Mutating an antibody Fv against a plasmid stabilization protein

The target was a plasmid stabilization protein from Flavobacteriales, or possibly one domain of it: MKIVWEDRALSDLKNAISFIKLQSPKNAEMVLEKLIKLSESLSNMPYKFPKEPVYNRENIRFVTKWSFKIIYQVENEMIIILRIFSIHQNPDKILE

The starting antibody Fv was: VH: QVQLVESGGGVVQPGRSLRLSCAASGFTVSSYSMHWVRQAPGKGLEWVAVISGGDGITYSVDSVKGRFTISRDNSKNTLFLQMNSLRAEDTAVYYCAKDLYSGYELGVMDVWGQGTTVTVSS VL: QSVLTQPPSVSAAPGQKVTISCSGSSSNIAYRYVSWYQQLPGTAPKLLIYDNNKRPSGIPDRFSGSKSGTSTTLGITGLQTGDEADYYCGTFDLFYMEVVFGGGTKLTVL

Co-folded model of the target and the binder:
């Protein structure tokens, strides 16, 4: 399966990594690598993680790593990364 | 037939501005990511900027942030690069390129123009 | 300095095979899709390979791409004098949020 990142997910990732860089550049690199690796692994058994309750669609799932919720859609032969959502944000902003 | 034609290059002094244009034909410019890539004399390719298909999200290389702006005019099917505060190190051939995709994270440049030359010298 | 590392030059005789390597990292080559571009002298670059190993229409099958870990390789078989050009690997880097190219490899056909 091909892994594709939507613009909002790239923006989320950029913002998350930029914030961590201010604290520790070494941690920013490690966090980026782990989030990318987890996202790329989603092509293996993509339905094993739970349905995302705000989207409430069978093909929209999520996985959590640290304070980040990776929201993705299973579509045809693709995994579409929709969001890298911080659990510290208001959940109503998920659909924005 | 898909085609890209750059224009607007020239010889300018440092600190001056230029606007590059890239006229597209055979496809809708807003349907794909569009790139500017430059190549200094005798050097390799350097990516400069992208505007994504659809929403028109832009990114640029750090060395040009605040000075260069990528944009498009969908009614003219034309891509632009506004270059302000030009420096000698901006001297290059500037290519516009069409992405195969509409997202900017894949970066697959399947069609290139022939380039327009910008020379920044005193 | 280039984020992606290529040898500055390679050479081989007509009819032979050559490979051109490109080394990157986990923020680019390992988890992103690689393209290869050919630039003949005095011309614009041309796409040879995309999505690691796919050829666009009109590119002969003697051009091939492969990827392993943080490295990618362009293979050219049946070398012709017309293959003498500069070759660039390219991909997206998720750390910098930029398209990055290798420094280029000049192929000489002797």
């Amino acid at each position: 399966m091909k892994i594709v990142w939507e613009d909002r997910a790239l923006s989320d990732l950029k913002n998350a990594i930029s914030f961590i860089k201010l604290q520790s550049p070494k941690n920013a690199e490690m966090v980026l690598e782990k989030l990318i690796k987890l996202s790329e692994s989603l092509s293996n058994m993509p339905y094993k993680f739970p349905k995302e309750p705000v989207y409430n669609r069978e093909n929209i799932r999520f996985v959590t790593k640290w304070s980040f919720k990776i929201i993705y859609q299973v579509e045809n032969e693709m995994i579409i990364i929709l969001r890298i959502f911080s659990i510290h944000q208001n959940p109503d902003k998920i659909l924005e | 037939q898909v085609q890209l034609v750059e224009s607007g290059g020239g010889v300018v002094q440092p600190g001056r501005s230029l606007r590059l244009s890239c006229a597209a034909s055979g496809f809708t410019v807003s349907s794909y990511s569009m790139h500017w890539v430059r190549q200094a004399p005798g050097k390799g390719l350097e990516w400069v900027a992208v505007i994504s298909g659809g929403d028109g999200i832009t990114y640029s290389v750090d060395s040009v942030k605040g000075r260069f702006t990528i944009s498009r005019d969908n009614s003219k099917n034309t891509l632009f690069l506004q270059m302000n505060s030009l420096r000698a190190e901006d001297t290059a051939v500037y290519y516009c390129a069409k992405d195969l995709y509409s997202g900017y994270e894949l970066g697959v440049m399947d069609v290139w123009g022939q380039g327009t030359t910008v020379t920044v010298s005193s | 300095q280039s984020v992606l590392t290529q040898p500055p030059s390679v050479s081989a005789a007509p009819g032979q095979k050559v490979t051109i390597s490109c080394s990157g990292s986990s923020s680019n080559i390992a988890y992103r899709y690689v393209s290869w571009y050919q630039q003949l002298p005095g011309t614009a670059p041309k796409l040879l390979i995309y999505d690691n190993n796919k050829r666009p229409s009109g590119i002969p099958d003697r051009f091939s791409g492969s990827k392993s870990g943080t490295s990618t390789t362009l293979g050219i078989t049946g070398l012709q004098t017309g293959d003498e050009a500069d070759y660039y690997c390219g991909t997206f880097d998720l750390f910098y949020m930029e398209v990055v190219f290798g420094g280029g490899t000049k192929l000489t056909v002797l």

The site spanned a helical face and a neighboring strand. Light-chain CDR-L3 lay against target Leu10, Leu13, Ile17, Leu32 and Ile36, while CDR-L1 and CDR-L2 reached the strand at target Lys2. Heavy-chain CDR-H3 met target Trp5 and Asp7, with CDR-H2 alongside.

Numbering is sequential along each chain, and each design was compared with the baseline, the best design up to that point. Nothing here was measured: the structures and the effects on binding were computed, and are at best informed guesses.

1. Light-chain M97F replaced a CDR-L3 methionine that rested on target Leu10, Leu13 and Lys14. The mutation was predicted to improve binding and entered the baseline. Phenylalanine touched target Leu10 and Lys14, and heavy-chain Tyr59 now reached that lysine too. A rigid ring probably fitted this helical surface better than a flexible chain.

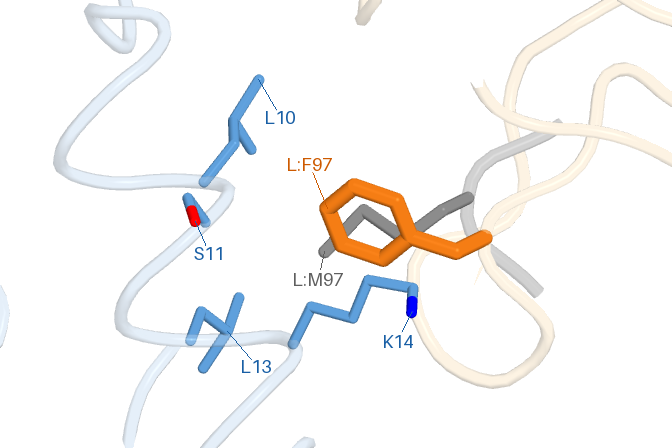
Light-chain M97F near target Leu10, Leu13 and Lys14, with the old side chain gray, the new one orange and target residues blue. Throughout, dashed lines are the polar contacts of just the one model drawn; the text goes by what most predictions agree on, which may be fewer bonds.

2. Heavy-chain G103N altered a CDR-H3 glycine that only grazed target Asp7. Predicted binding hardly changed, and the baseline stood. Asparagine lay against Asp7 and formed a backbone-to-backbone hydrogen bond with it, but heavy-chain Tyr104 and Glu105 left target Leu10. The gains and losses may have canceled.

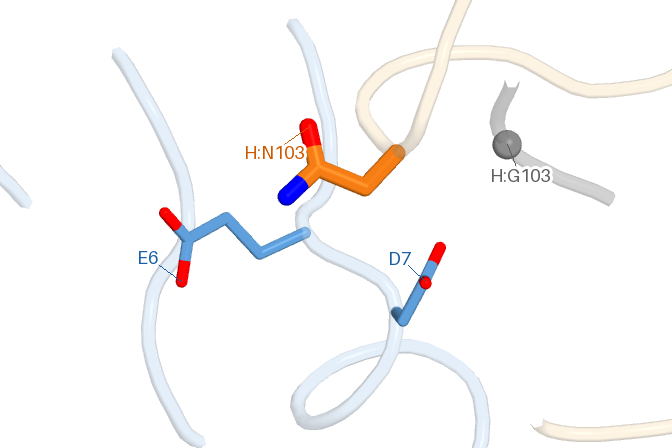
Heavy-chain G103N beside target Glu6 and Asp7.

3. Heavy-chain Y104R exchanged a CDR-H3 tyrosine that touched target Asp7 and Leu10 and hydrogen-bonded to the Asp7 backbone. It was predicted to be helpful and was kept. Arginine formed a salt bridge with target Glu6, contacted Val4 and paired its backbone with that of Trp5. Heavy-chain Ser52 and Gly103 gained hydrogen bonds to target Asp7. Charge pairing and a reseated loop apparently outweighed a lost salt bridge between light-chain Arg32 and target Glu40.

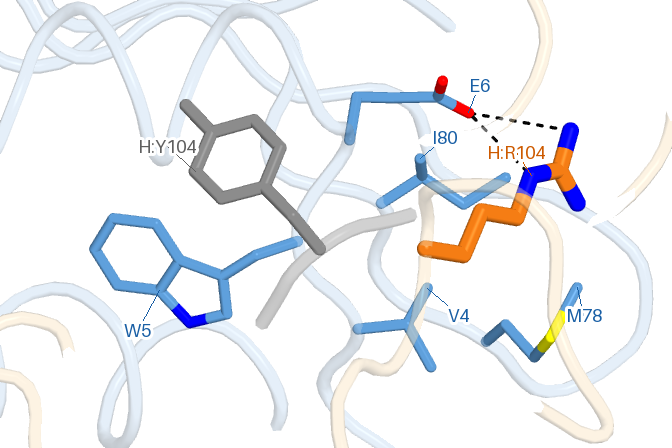
Heavy-chain Y104R near target Val4, Trp5 and Glu6, with the old binder superposed on the new pose.

4. Heavy-chain S33A+S52T changed two serines. Ser33 in CDR-H1 had no lasting target contact, while Ser52 in CDR-H2 hydrogen-bonded to target Asp7. The pair was predicted to improve binding greatly, and both were carried forward. Alanine stayed clear of the target, and threonine leaned on Asp7 without the hydrogen bond. These contacts did not explain so large a gain, and neither mutation could be credited alone.

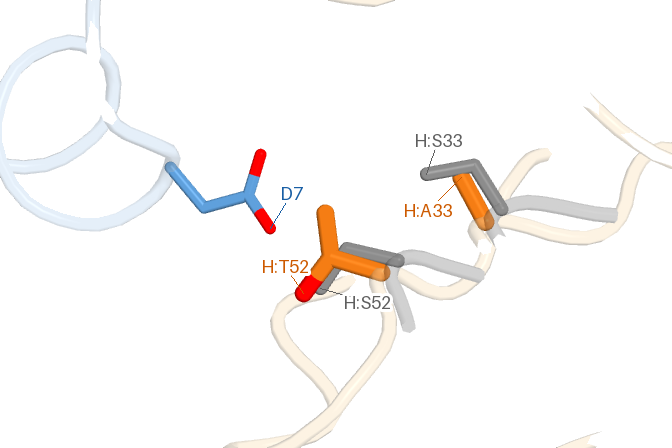
Heavy-chain S33A+S52T with target Asp7.

5. Heavy-chain R104Y put tyrosine back where arginine now paired with target Glu6 and touched Ile80. This was predicted to be very harmful, so arginine stayed. Tyrosine contacted only target Val4, and heavy-chain Gly103 lost its backbone bond to target Asp7. As in design 3, a positive charge beside target Glu6 seemed to help seat the loop.

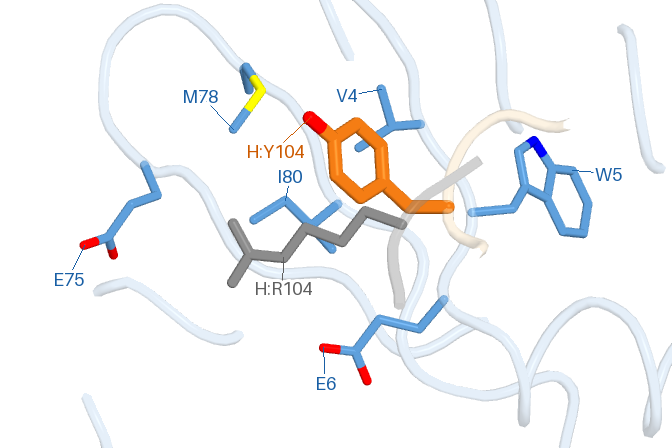
Heavy-chain R104Y near target Val4, Glu6 and Ile80.

6. Light-chain F95W enlarged a CDR-L3 ring that lay against target Lys21, Ala28, Glu29 and Leu32, its backbone hydrogen-bonded to Lys21. Predicted to improve binding, this design became the baseline. Tryptophan preserved those contacts and also reached target Ile17. The broader ring probably covered the hydrophobic patch more completely.

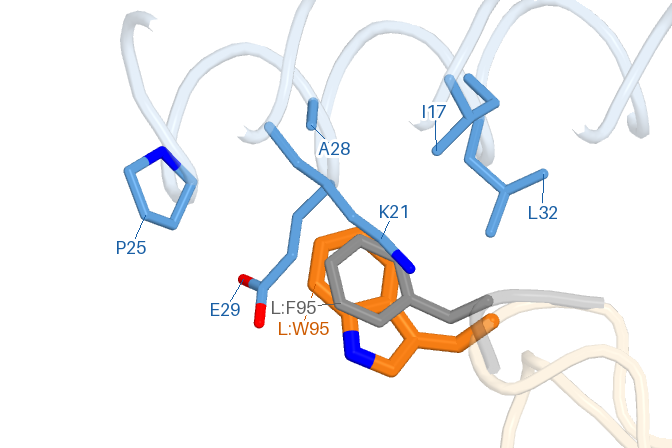
Light-chain F95W among target Ile17, Lys21, Ala28, Glu29 and Leu32.

7. Heavy-chain L106R replaced a CDR-H3 leucine in contact with target Leu10. It was predicted to impair binding severely and was dropped. Arginine lay against target Lys2, another positive residue. Heavy-chain Thr52 and Ile57 left target Asp7, and heavy-chain Asp55 lost its salt bridge to target Arg8. Removing leucine probably unsettled the heavy-chain loops, with charge repulsion perhaps adding to the cost.

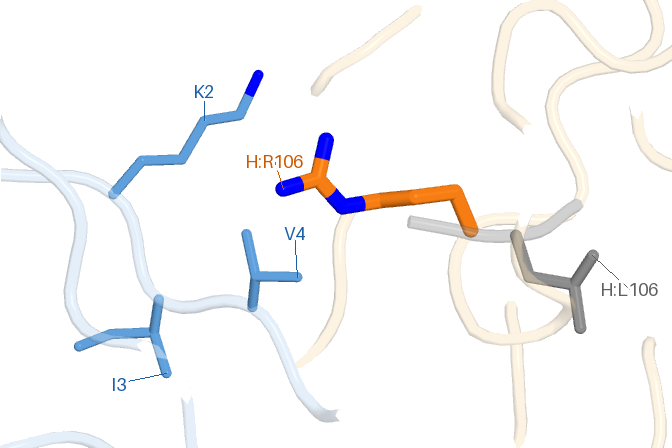
Heavy-chain L106R near target Lys2, Ile3 and Val4, with the old binder superposed on the new pose.

8. Heavy-chain E105D shortened a CDR-H3 glutamate that touched target Val4 and hydrogen-bonded to the Trp5 backbone through both side chain and backbone. The mutation was predicted to be harmless but brought no gain, so glutamate remained. Aspartate kept the Val4 contact and backbone pairing and added a salt bridge to target Lys2. That may have offset the lost side-chain hydrogen bond and the salt bridges lost elsewhere, to target Glu6 and Arg8.

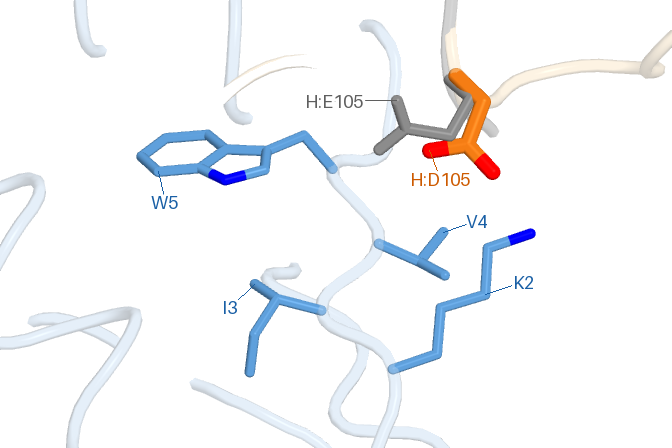
Heavy-chain E105D beside target Lys2, Val4 and Trp5.

9. Heavy-chain Y101Q changed a CDR-H3 tyrosine that hydrogen-bonded to target Lys2. Binding was predicted to stay about the same, and the baseline was retained. Glutamine scarcely reached the lysine, suggesting that the hydrogen bond contributed little.

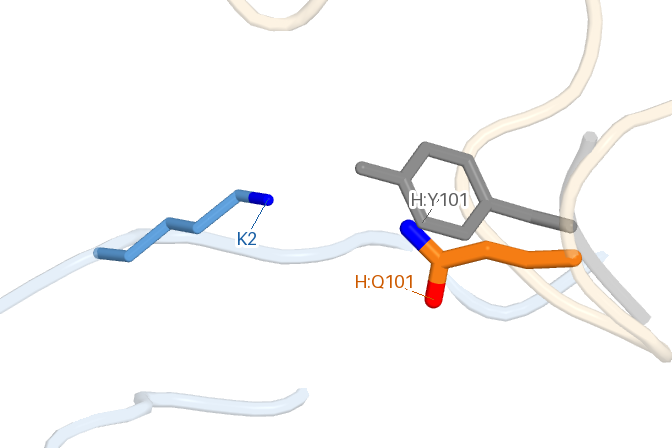
Heavy-chain Y101Q with target Lys2.

10. Heavy-chain E105W substituted tryptophan for the glutamate lying along target Val4 and Trp5. The design was predicted to impair binding greatly and was set aside. Tryptophan instead touched target Asp7 and bonded to it through its backbone, while heavy-chain Asp55 and Ile57 lost contacts. Unlike aspartate, the ring was probably too bulky to preserve the pairing with the target strand.

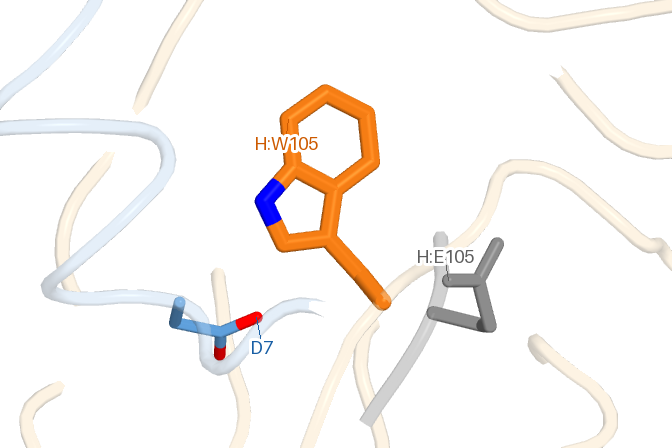
Heavy-chain E105W near target Asp7, with the old binder superposed on the new pose.

11. Light-chain F97M restored methionine where phenylalanine now covered target Leu10, Leu13 and Lys14. The reversal was predicted to be very harmful, and phenylalanine was kept. Methionine touched the same residues, although heavy-chain Glu105 traded a hydrogen bond to target Trp5 for a salt bridge to Lys2. A similar trade was tolerated in design 8, so the contacts offered little explanation. Together with design 1, the result suggested that the ring's shape mattered.

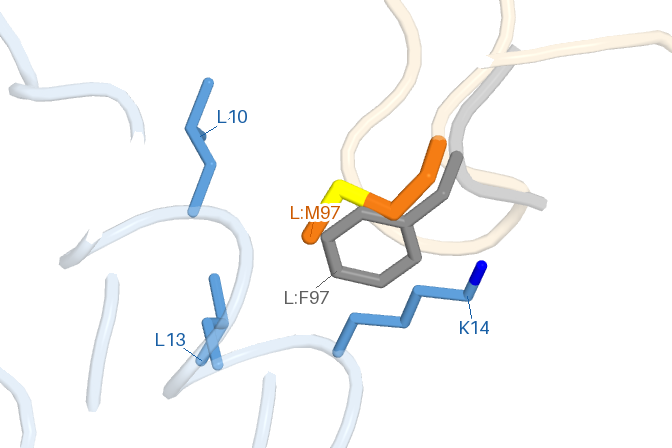
Light-chain F97M against target Leu10, Leu13 and Lys14.

12. Heavy-chain G103Y added a ring to the glycine whose backbone now bonded to that of target Asp7. The predicted effect was neutral, leaving the baseline unchanged. Tyrosine kept the bond and touched target Glu6, while heavy-chain Leu106 slipped off target Leu10. There appeared to be room for a side chain but no net reward.

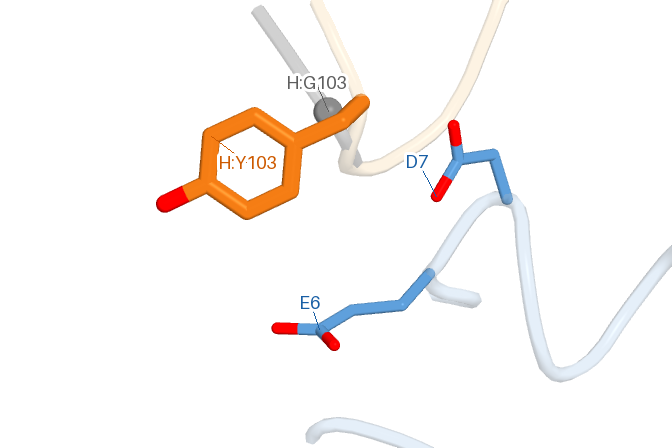
Heavy-chain G103Y beside target Glu6 and Asp7.

13. Heavy-chain L106H placed histidine where leucine met target Leu10. This was predicted to impair binding sharply, and leucine stayed. Histidine found no stable target contact. As in design 7, heavy-chain Arg104 paired with target Asp7 while CDR-H2 lost contacts with target Asp7 and Arg8. Since design 12 had tolerated losing the Leu10 contact, leucine probably mattered more for positioning the loops.

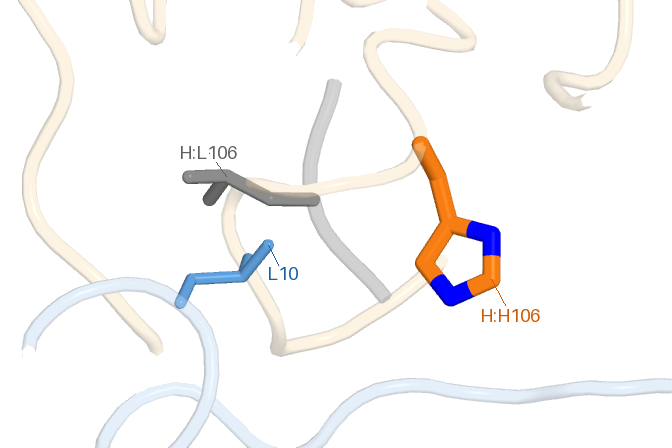
Heavy-chain L106H with target Leu10.

14. Heavy-chain G103A added a methyl group to the glycine bonded to target Asp7. It was predicted to be neither helpful nor harmful and was not adopted. The backbone bond survived and CDR-H2 gained hydrogen bonds to Asp7, while heavy-chain Leu106 and light-chain Phe92 left target Leu10. This position seemed to act mainly through its backbone.

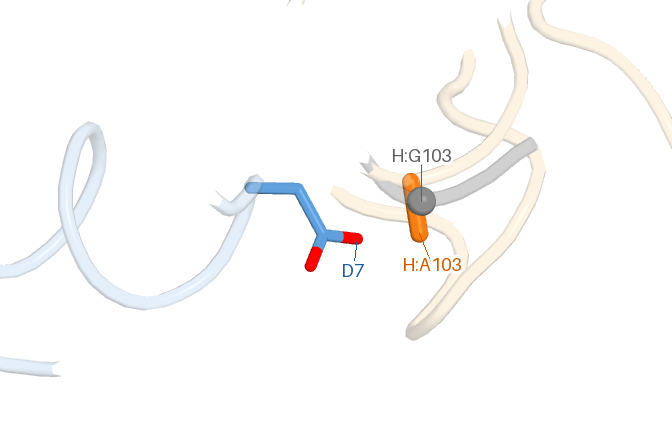
Heavy-chain G103A with target Asp7.

15. Heavy-chain Y101E put an acid in place of the tyrosine hydrogen-bonded to target Lys2. No real change in binding was predicted, and the baseline held. Despite its complementary charge, glutamate only brushed the lysine and formed no salt bridge. As with glutamine, the position appeared to contribute little.

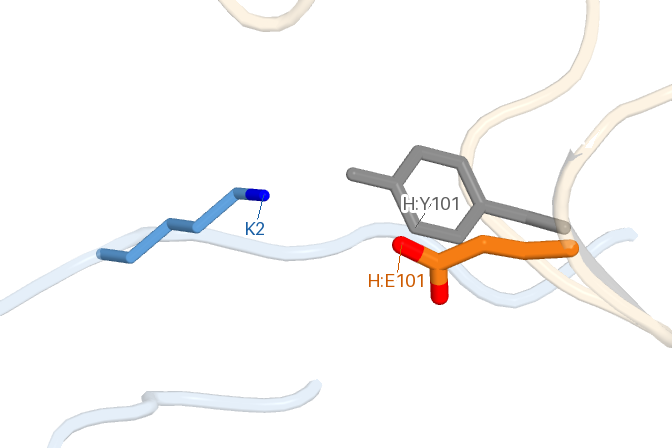
Heavy-chain Y101E with target Lys2.

The best overall was design 6, which combined heavy-chain S33A+S52T+Y104R with light-chain F95W+M97F. It was predicted to bind far better than the starting Fv, and its interface was modeled with confidence.

Its sequence was: VH: QVQLVESGGGVVQPGRSLRLSCAASGFTVSSYAMHWVRQAPGKGLEWVAVITGGDGITYSVDSVKGRFTISRDNSKNTLFLQMNSLRAEDTAVYYCAKDLYSGRELGVMDVWGQGTTVTVSS VL: QSVLTQPPSVSAAPGQKVTISCSGSSSNIAYRYVSWYQQLPGTAPKLLIYDNNKRPSGIPDRFSGSKSGTSTTLGITGLQTGDEADYYCGTFDLWYFEVVFGGGTKLTVL

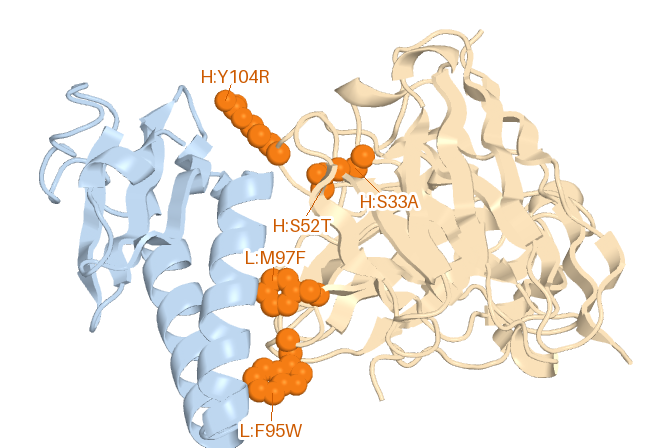
The final complex, with the target pale blue, the binder pale orange and side chains that differ from the start as orange spheres.

On the target's helical face, the predictions favored aromatic side chains: light-chain Trp95 spanning target Ile17 and Leu32, and light-chain Phe97 over target Leu10, Leu13 and Lys14. Along the strand, they favored positive heavy-chain Arg104 beside target Glu6, followed by glutamate or aspartate at heavy-chain 105, its backbone paired with target Trp5, and then nonpolar heavy-chain Leu106. Heavy-chain Ala33 and Thr52 were favored as a pair, while heavy-chain 101 and 103 tolerated every replacement tried without benefit. The predictions argued against methionine at light-chain 97 and, in the heavy chain, against tyrosine at 104, tryptophan at 105, and arginine or histidine at 106.